# Antibody Fv variants against a Cytophagales PadR-family protein

The target is the transcription regulator PadR N-terminal domain-containing protein from Cytophagales.

Target sequence: MKKLKLGAFEELVLLTTGVLQDNAYGVTIKLELEEQLNKSISLGALYSALQRLEEKGWVNSRIGGITEKQGGRRKQYFDITKEGMSILDEVRAMRNSLFDRLPQAKINLIKP

Starting Fv, numbered sequentially along each chain: VH: QVQLQESGPGLVKPSETLSLTCTVSGFSAWYFAIHWVRQAPGKGLEWLGVIEPDRITYYNTPFTSRLTISVDTSKNQFSLKLSSVTAADTAVYYCARELVMSLQHWGQGTLVTVSS VL: EIVLTQSPDFQSVTPKEKVTITCRASQSVGTSLHWYQQKPDQSPKLLIKHASTLESGIPSRFSGSGSGTDFTLTINSLEAEDAATYYCQQQEDYPLTFGQGTKLEIK

A model of the two together, with the target as the first chain:
Amino acid sequence: MKKLKLGAFEELVLLTTGVLQDNAYGVTIKLELEEQLNKSISLGALYSALQRLEEKGWVNSRIGGITEKQGGRRKQYFDITKEGMSILDEVRAMRNSLFDRLPQAKINLIKP
Amino acid sequence: QVQLQESGPGLVKPSETLSLTCTVSGFSAWYFAIHWVRQAPGKGLEWLGVIEPDRITYYNTPFTSRLTISVDTSKNQFSLKLSSVTAADTAVYYCARELVMSLQHWGQGTLVTVSS
Amino acid sequence: EIVLTQSPDFQSVTPKEKVTITCRASQSVGTSLHWYQQKPDQSPKLLIKHASTLESGIPSRFSGSGSGTDFTLTINSLEAEDAATYYCQQQEDYPLTFGQGTKLEIK
Repeated sequence: MKKLKLGAFEELVLLTTGVLQDNAYGVTIKLELEEQLNKSISLGALYSALQRLEEKGWVNSRIGGITEKQGGRRKQYFDITKEGMSILDEVRAMRNSLFDRLPQAKINLIKP
Repeated sequence: QVQLQESGPGLVKPSETLSLTCTVSGFSAWYFAIHWVRQAPGKGLEWLGVIEPDRITYYNTPFTSRLTISVDTSKNQFSLKLSSVTAADTAVYYCARELVMSLQHWGQGTLVTVSS
Repeated sequence: EIVLTQSPDFQSVTPKEKVTITCRASQSVGTSLHWYQQKPDQSPKLLIKHASTLESGIPSRFSGSGSGTDFTLTINSLEAEDAATYYCQQQEDYPLTFGQGTKLEIK
């Protein structure tokens, strides 16, 4: 079942695409991920993840922007689909359910 | 709410450098392309250039030798510098935020007059 | 550089009438053509993006159509507040370019 296979990196890319809304393309997704992870992300790894998310129906893409003949760059914009939103909500709900079952005393010892 | 506001001197002498700031709020300058557009009194709109989120700039051909667009993301400010100005550079200057390859949010504009 | 030529340059129109403004590009811009409204002493306001998509908050009496080189902005049932200058703008190639503008007056 494709909907049960969301890798950790794919989840971060999908979340970031959704957070950026109409401003989600390779450069902006990369910048946001690098800011959150405090490490460098290759554009190749990013586009690989986006392609798999698109194959699963969790993002759509569209090509826009300036032609390269005038020194411009085409931008491939990504939009999270309702199915992509649904899988994020499902994974979050499952993770939260497990987190809420953690012993509260041990959580309190970690936080002052 | 998304806001952009241009500021700078209203009067600049010929041959000097015009320097403008676009202060933005409601979004981070780090993630958005900002365009500069000007309008001479009673005339149409003229695109000057853009700075992209990766800091690459593109300038309109007549301005490539005189125009510098930059950003200071820690201050949420964009800057425009136009050197060697003449009376032909008198205009209202706008900054505009790009979204989905369109200029969706504009500042109010600031008039710069080039005069002795 | 892609030249955009608007027609007409100026039009005086009666309220409630249909207004059509055209924009012709010197080469194809696909659907990368936007329409702006500018009232006196105000900044431009995006009306229509990507040839035909109405921007949020813009009245439904505004519509856009076309692709390639020929584009049309239509105002169905003109209202008094629609008196303004209208610009088309292409974003297919740098430099970005605007049409020369079409001034609409009410009378």

All structures and binding effects here are model predictions, and experiments might show something different.

## 1. Heavy-chain E98Y

Heavy-chain E98Y, in CDR-H3, gives a large predicted loss against the starting design, which serves as the template. Glu98 forms a salt bridge with target Lys75, and the candidate cannot be placed reliably on the target. A bulky, neutral tyrosine probably cannot replace that charge pairing.

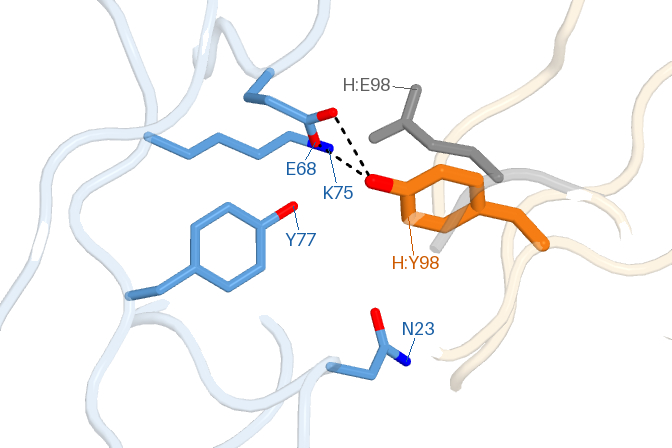
Heavy-chain E98Y, with the old side chain in gray, the new one in orange, and target Asn23, Glu68, Lys75 and Tyr77 in blue. These views use one predicted model apiece and draw its polar contacts as dashes; the description keeps to bonds found in a majority of the models.

## 2. Heavy-chain F32S and D54L

Combining heavy-chain F32S in CDR-H1 with D54L in CDR-H2 ranks far worse. In the template, Phe32 rests against target Asn23, while Asp54 touches target Val27 and pairs with Arg73. The candidate has no dependable binding geometry, and either the lost ring or the lost charge could be responsible.

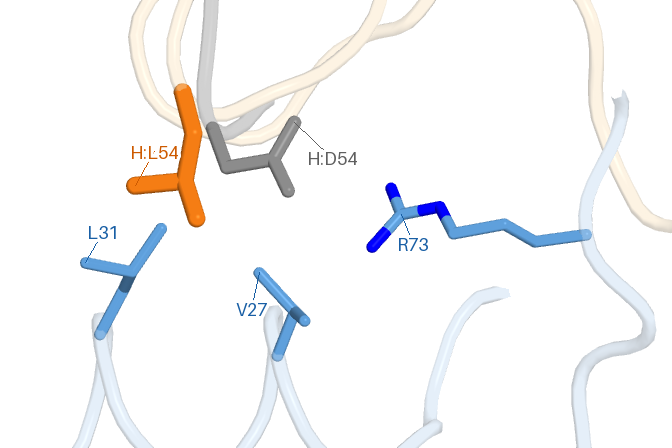
Heavy-chain D54L with target Val27, Leu31 and Arg73.

## 3. Heavy-chain Y31S

The CDR-H1 substitution heavy-chain Y31S underperforms severely in silico. Tyr31 lies against target Leu31 and Glu32, hydrogen-bonds to the latter, and makes a backbone hydrogen bond to target Asn23. With serine the pose is uncertain, perhaps because a small polar side chain covers too little of the target helix.

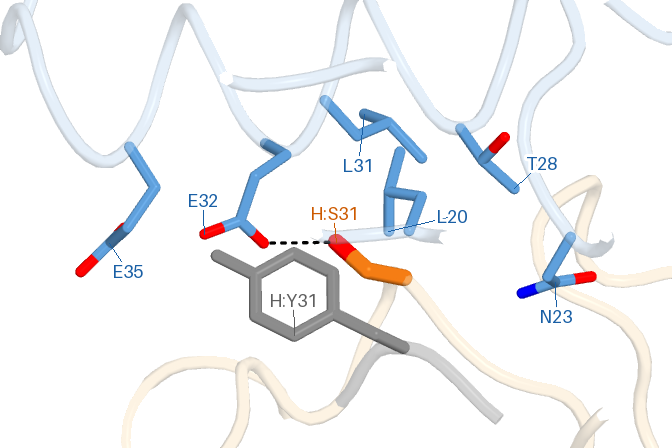
Heavy-chain Y31S with target Asn23, Thr28, Leu31 and Glu32.

## 4. Heavy-chain P53T

Heavy-chain P53T, in CDR-H2, ranks about level with the template and is not retained. Threonine preserves the contact that proline makes with target Thr28 and adds a hydrogen bond to target Tyr25. The extra bond brings no evident advantage.

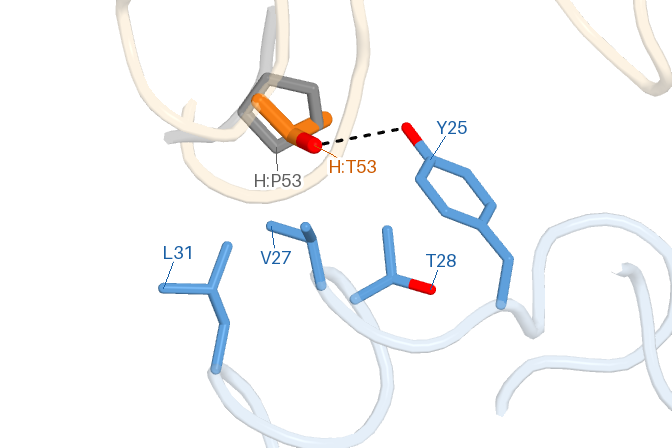
Heavy-chain P53T with target Tyr25, Val27, Thr28 and Leu31.

## 5. Heavy-chain Y31E

Heavy-chain Y31E is inferior by the score. The Fv adopts a different pose, in which a backbone-to-backbone hydrogen bond with target Ser40 replaces the tyrosine's contacts with Asn23, Leu31 and Glu32. A carboxylate plausibly fits poorly at the original site, beside a nonpolar leucine and another acid.

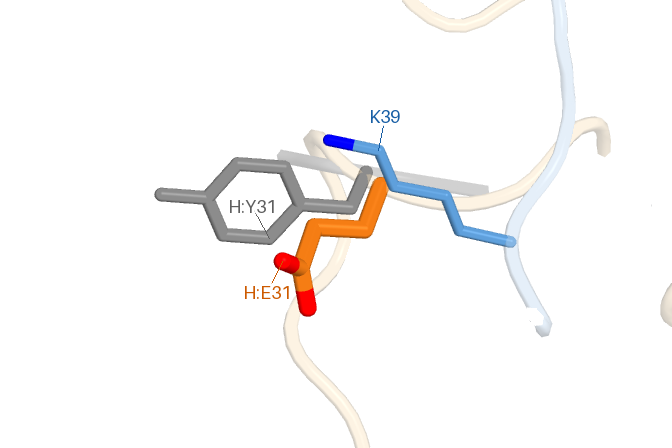
Heavy-chain Y31E near target Lys39, with the old binder laid onto the new pose.

## 6. Heavy-chain E52A

Heavy-chain E52A, in CDR-H2, produces a large predicted loss. Alanine removes the salt bridge from Glu52 to target Lys75, and no trustworthy complex emerges. Heavy-chain Glu98, which pairs with the same lysine, appears insufficient alone.

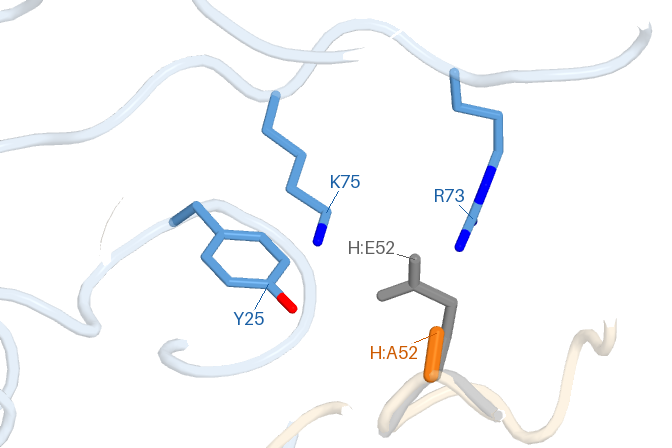
Heavy-chain E52A laid onto the template's pose, with target Tyr25, Arg73 and Lys75.

## 7. Heavy-chain E52V and light-chain D93G

With heavy-chain E52V and the CDR-L3 substitution light-chain D93G, the candidate ranks far worse. Valine cannot pair with target Lys75, and glycine lacks the side chain of Asp93, a residue that hydrogen-bonds to target Thr67 and touches Gln70. The pose is unresolved. Losing Glu52 could be enough, so the effect of D93G remains unknown.

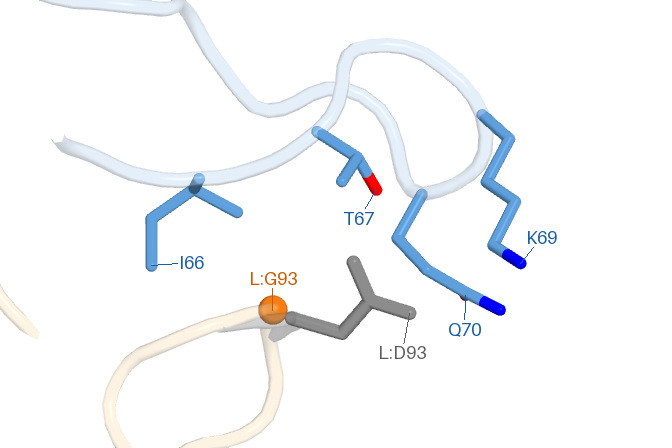
Light-chain D93G laid onto the template's pose, with target Ile66, Thr67, Lys69 and Gln70.

## 8. Heavy-chain F32L and light-chain Y94F

Heavy-chain F32L together with light-chain Y94F, in CDR-L3, is far inferior by the score. The template sets Phe32 against target Asn23 and Tyr94 against target Ile66 and Gly72. Although both substitutions look conservative, the candidate docks unreliably. The missing ring at one site and the missing hydroxyl at the other cannot be assessed separately.

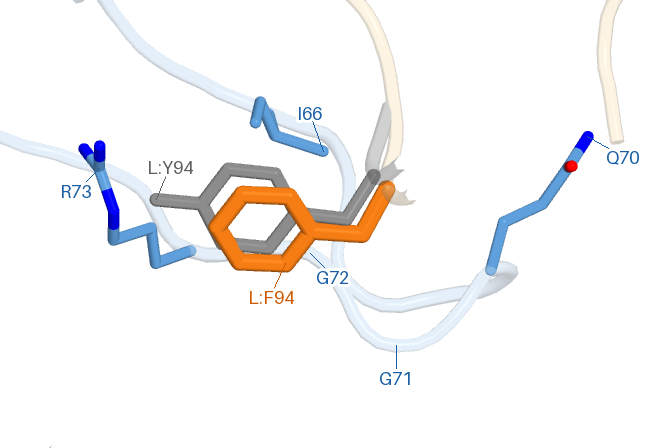
Light-chain Y94F with target Ile66, Gln70, Gly71, Gly72 and Arg73.

## 9. Heavy-chain Y58L

Heavy-chain Y58L, in CDR-H2, leaves the ranking essentially unchanged, and the template stays. Tyr58 lies along target Gly71 and Gly72 and hydrogen-bonds to the Gly71 backbone, whereas leucine makes no persistent contact. These interactions with the target loop therefore seem to contribute little.

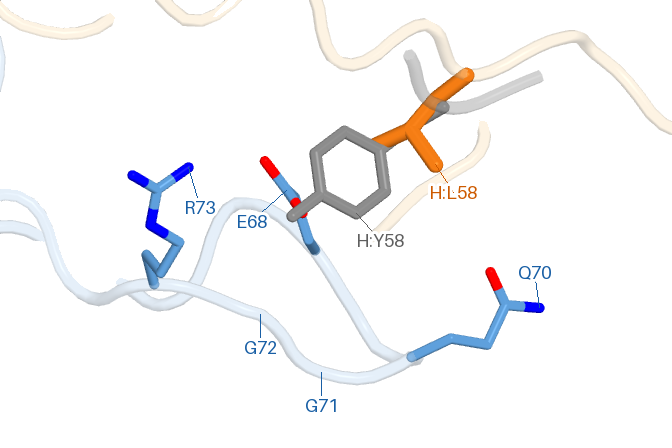
Heavy-chain Y58L with target Gln70, Gly71, Gly72 and Arg73.

## 10. Heavy-chain V100R

Heavy-chain V100R, in CDR-H3, yields a predicted gain and becomes the template. Valine contacts only target Asp22. Arginine keeps that contact, reaches target Tyr77 and forms a salt bridge with Asp79 on the same strand. Its length and positive charge probably suit this acidic patch.

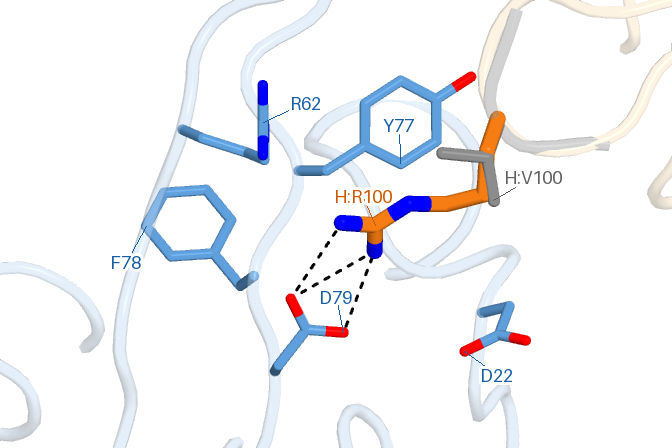
Heavy-chain V100R with target Asp22, Arg62, Tyr77 and Asp79.

## 11. Heavy-chain E98M

On the new template, heavy-chain E98M underperforms by a wide margin in silico. The salt bridge to target Lys75 is no longer possible, and the placement of the Fv is doubtful. Methionine is close to glutamate in size, so charge is the likelier requirement, consistent with E98Y.

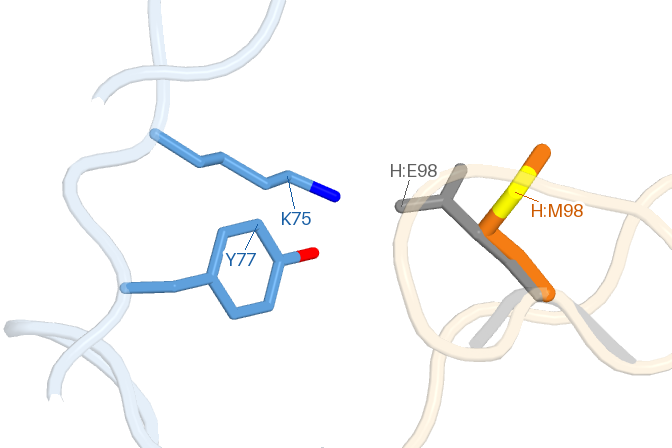
Heavy-chain E98M laid onto the template's pose, with target Lys75 and Tyr77.

## 12. Heavy-chain E52S and Y58K

The heavy-chain pair E52S and Y58K ranks far worse. It removes an acid that engages target Lys75 and the ring beside target Gly71 and Gly72, leaving no well-defined complex. The earlier single substitutions point to Glu52 as the main cause, although a penalty from the added lysine is possible.

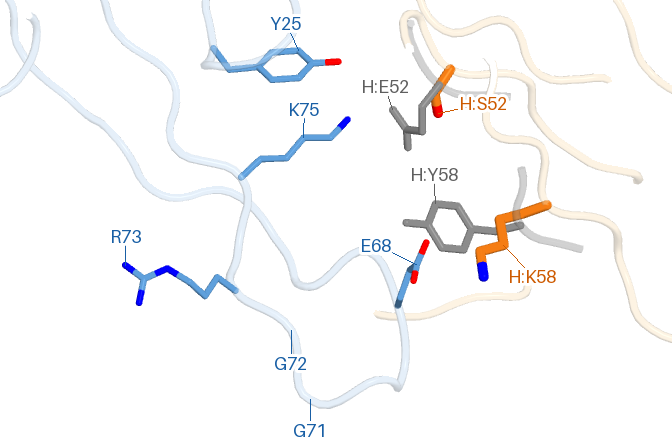
Heavy-chain E52S and Y58K with target Tyr25, Gly71, Gly72, Arg73 and Lys75.

## 13. Heavy-chain E52D

For heavy-chain E52D, the predicted loss is large. Aspartate retains the charge but is one methylene shorter, and the candidate lacks a credible pose. The salt bridge to target Lys75 seems to need glutamate's reach as well as its charge.

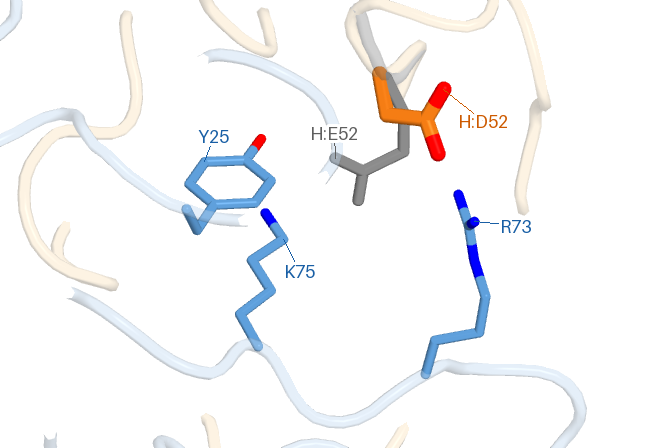
Heavy-chain E52D laid onto the template's pose, with target Tyr25, Arg73 and Lys75.

## 14. Light-chain Q91V

Light-chain Q91V, in CDR-L3, is markedly inferior by the score. Gln91 only grazes target Gly65 and Ile66, yet the valine candidate cannot be positioned with confidence. Direct contacts do not explain so large a loss.

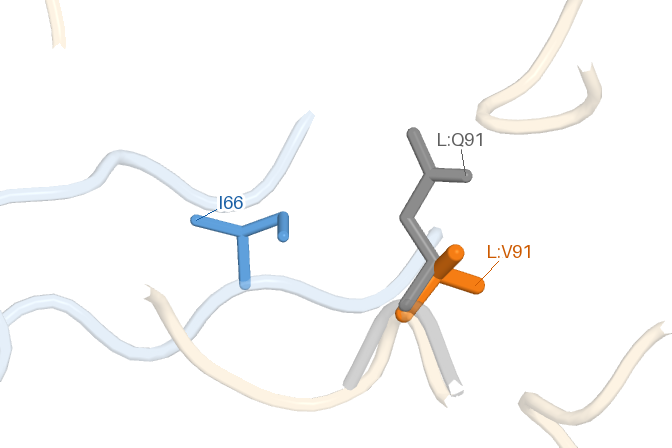
Light-chain Q91V laid onto the template's pose, with target Ile66.

## 15. Heavy-chain Y31L

Heavy-chain Y31L outperforms the template in silico and is carried forward with V100R. Leucine keeps the backbone hydrogen bond to target Asn23 but gives up the ring's contacts and the hydrogen bond to target Glu32. Neighboring heavy-chain Trp30 gains contacts with target Glu32 and Glu35. Given the serine and glutamate results, this position appears to favor nonpolar bulk, and leucine may leave Trp30 more room against the helix than tyrosine does.

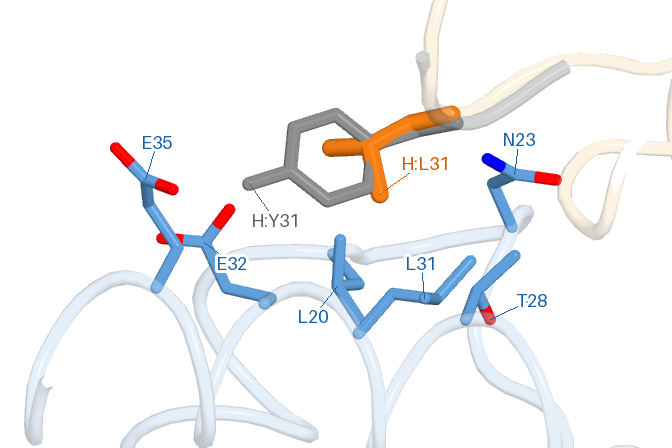
Heavy-chain Y31L with target Asn23, Thr28, Leu31, Glu32 and Glu35.

## 16. Heavy-chain Y58P and E98R

Together, heavy-chain Y58P and E98R rank far worse. Proline loses the contacts with target Gly71 and Gly72, and arginine puts a positive charge beside target Lys75 in place of a salt bridge. Heavy-chain Arg100 gains a bridge to target Asp22, but heavy-chain Asp54 loses its bridge to target Arg73, and light-chain Glu92 loses its backbone hydrogen bond with target Thr67. Repulsion is a likely cause, though neither substitution is tested alone.

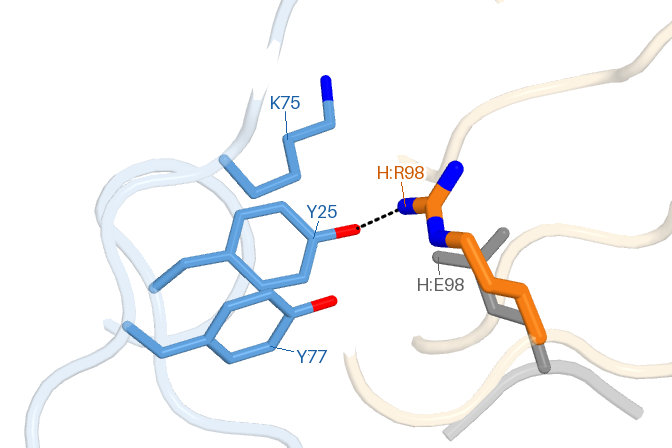
Heavy-chain E98R with target Tyr25, Lys75 and Tyr77.

## 17. Heavy-chain I56S and M101D

The candidate with heavy-chain I56S in CDR-H2 and M101D in CDR-H3 is superior by the score, and both substitutions enter the template. Ile56 scarcely reaches target Arg73, whereas serine hydrogen-bonds to it. Met101 lies against target Gly65, Ile66, Lys75 and Tyr77; aspartate instead sits against Gly64 and Tyr77 and hydrogen-bonds to Tyr77 and the Gly65 backbone.

Elsewhere in the heavy chain, Arg100 gains a salt bridge with target Asp22, Tyr58 trades contact with target Gly72 for a hydrogen bond to the Gln70 backbone, and Asp54 loses contact with target Val27. Short polar side chains appear to suit this basic surface, but the predicted gain cannot be assigned to either substitution.

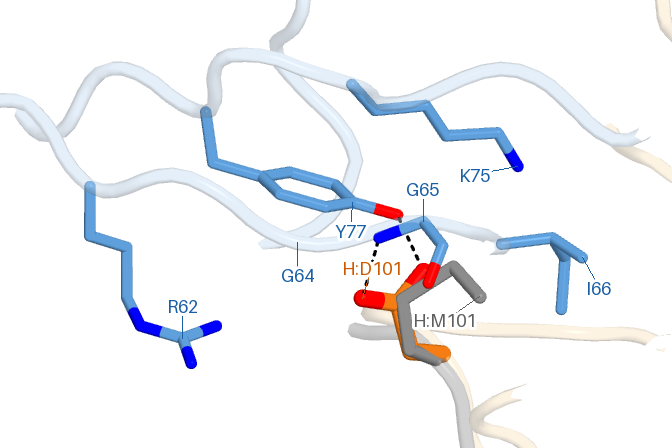
Heavy-chain M101D with target Gly64, Gly65, Ile66, Lys75 and Tyr77.

## 18. Heavy-chain D54F

Heavy-chain D54F brings a large predicted loss. Phenylalanine exchanges the salt bridge with target Arg73 for contacts with target Val27, Lys30 and Leu31. Target Lys75 now pairs with heavy-chain Asp101 rather than Glu52, while heavy-chain Pro53 and Tyr58 lose their interactions with target Thr28 and Gln70, respectively. The added nonpolar contact apparently does not offset this disruption of CDR-H2.

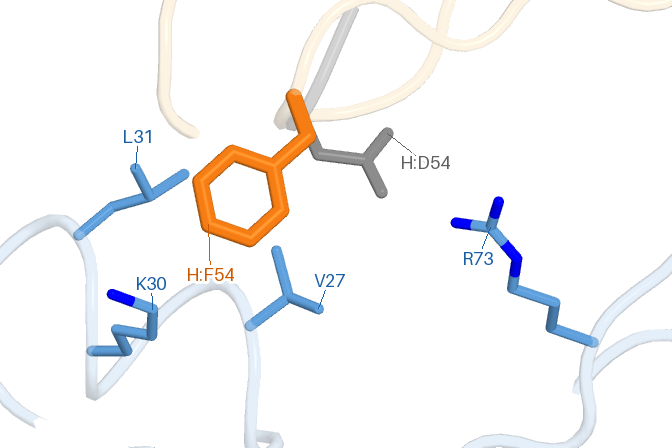
Heavy-chain D54F with target Val27, Lys30, Leu31 and Arg73.

## Final design and target preferences

The best design is candidate 17, which carries heavy-chain Y31L, I56S, V100R and M101D. It ranks far better than the start, and its interface is predicted with confidence.

Final Fv: VH: QVQLQESGPGLVKPSETLSLTCTVSGFSAWLFAIHWVRQAPGKGLEWLGVIEPDRSTYYNTPFTSRLTISVDTSKNQFSLKLSSVTAADTAVYYCARELRDSLQHWGQGTLVTVSS VL: EIVLTQSPDFQSVTPKEKVTITCRASQSVGTSLHWYQQKPDQSPKLLIKHASTLESGIPSRFSGSGSGTDFTLTINSLEAEDAATYYCQQQEDYPLTFGQGTKLEIK

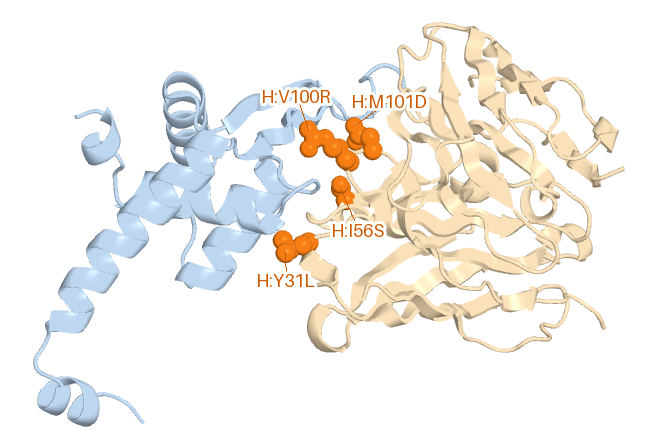
The final complex, with the target in pale blue, the binder in pale orange and the side chains that differ from the start as orange spheres.

The predictions chiefly favor acids facing the target's basic stretch. Heavy-chain Glu52 and Glu98 both pair with target Lys75, and heavy-chain Asp54 pairs with Arg73. Light-chain Glu92 pairs with target Arg74, although its importance is untested. They also favor arginine at heavy-chain 100 for target Asp22 and Asp79, despite nearby Arg62, and leucine at heavy-chain 31, which in the final model joins Trp30 against the target helix. Heavy-chain Ser56 and Asp101 are supported jointly as small hydrogen-bonding residues.

Heavy-chain positions 53 and 58 tolerate threonine and leucine, respectively. The predictions disfavor removing any of the three original heavy-chain acids, shortening Glu52, placing a positive charge beside target Lys75, or putting serine or glutamate at heavy-chain 31. They support keeping light-chain Gln91 and, on the weaker evidence of paired substitutions, heavy-chain Phe32 and light-chain Asp93 and Tyr94.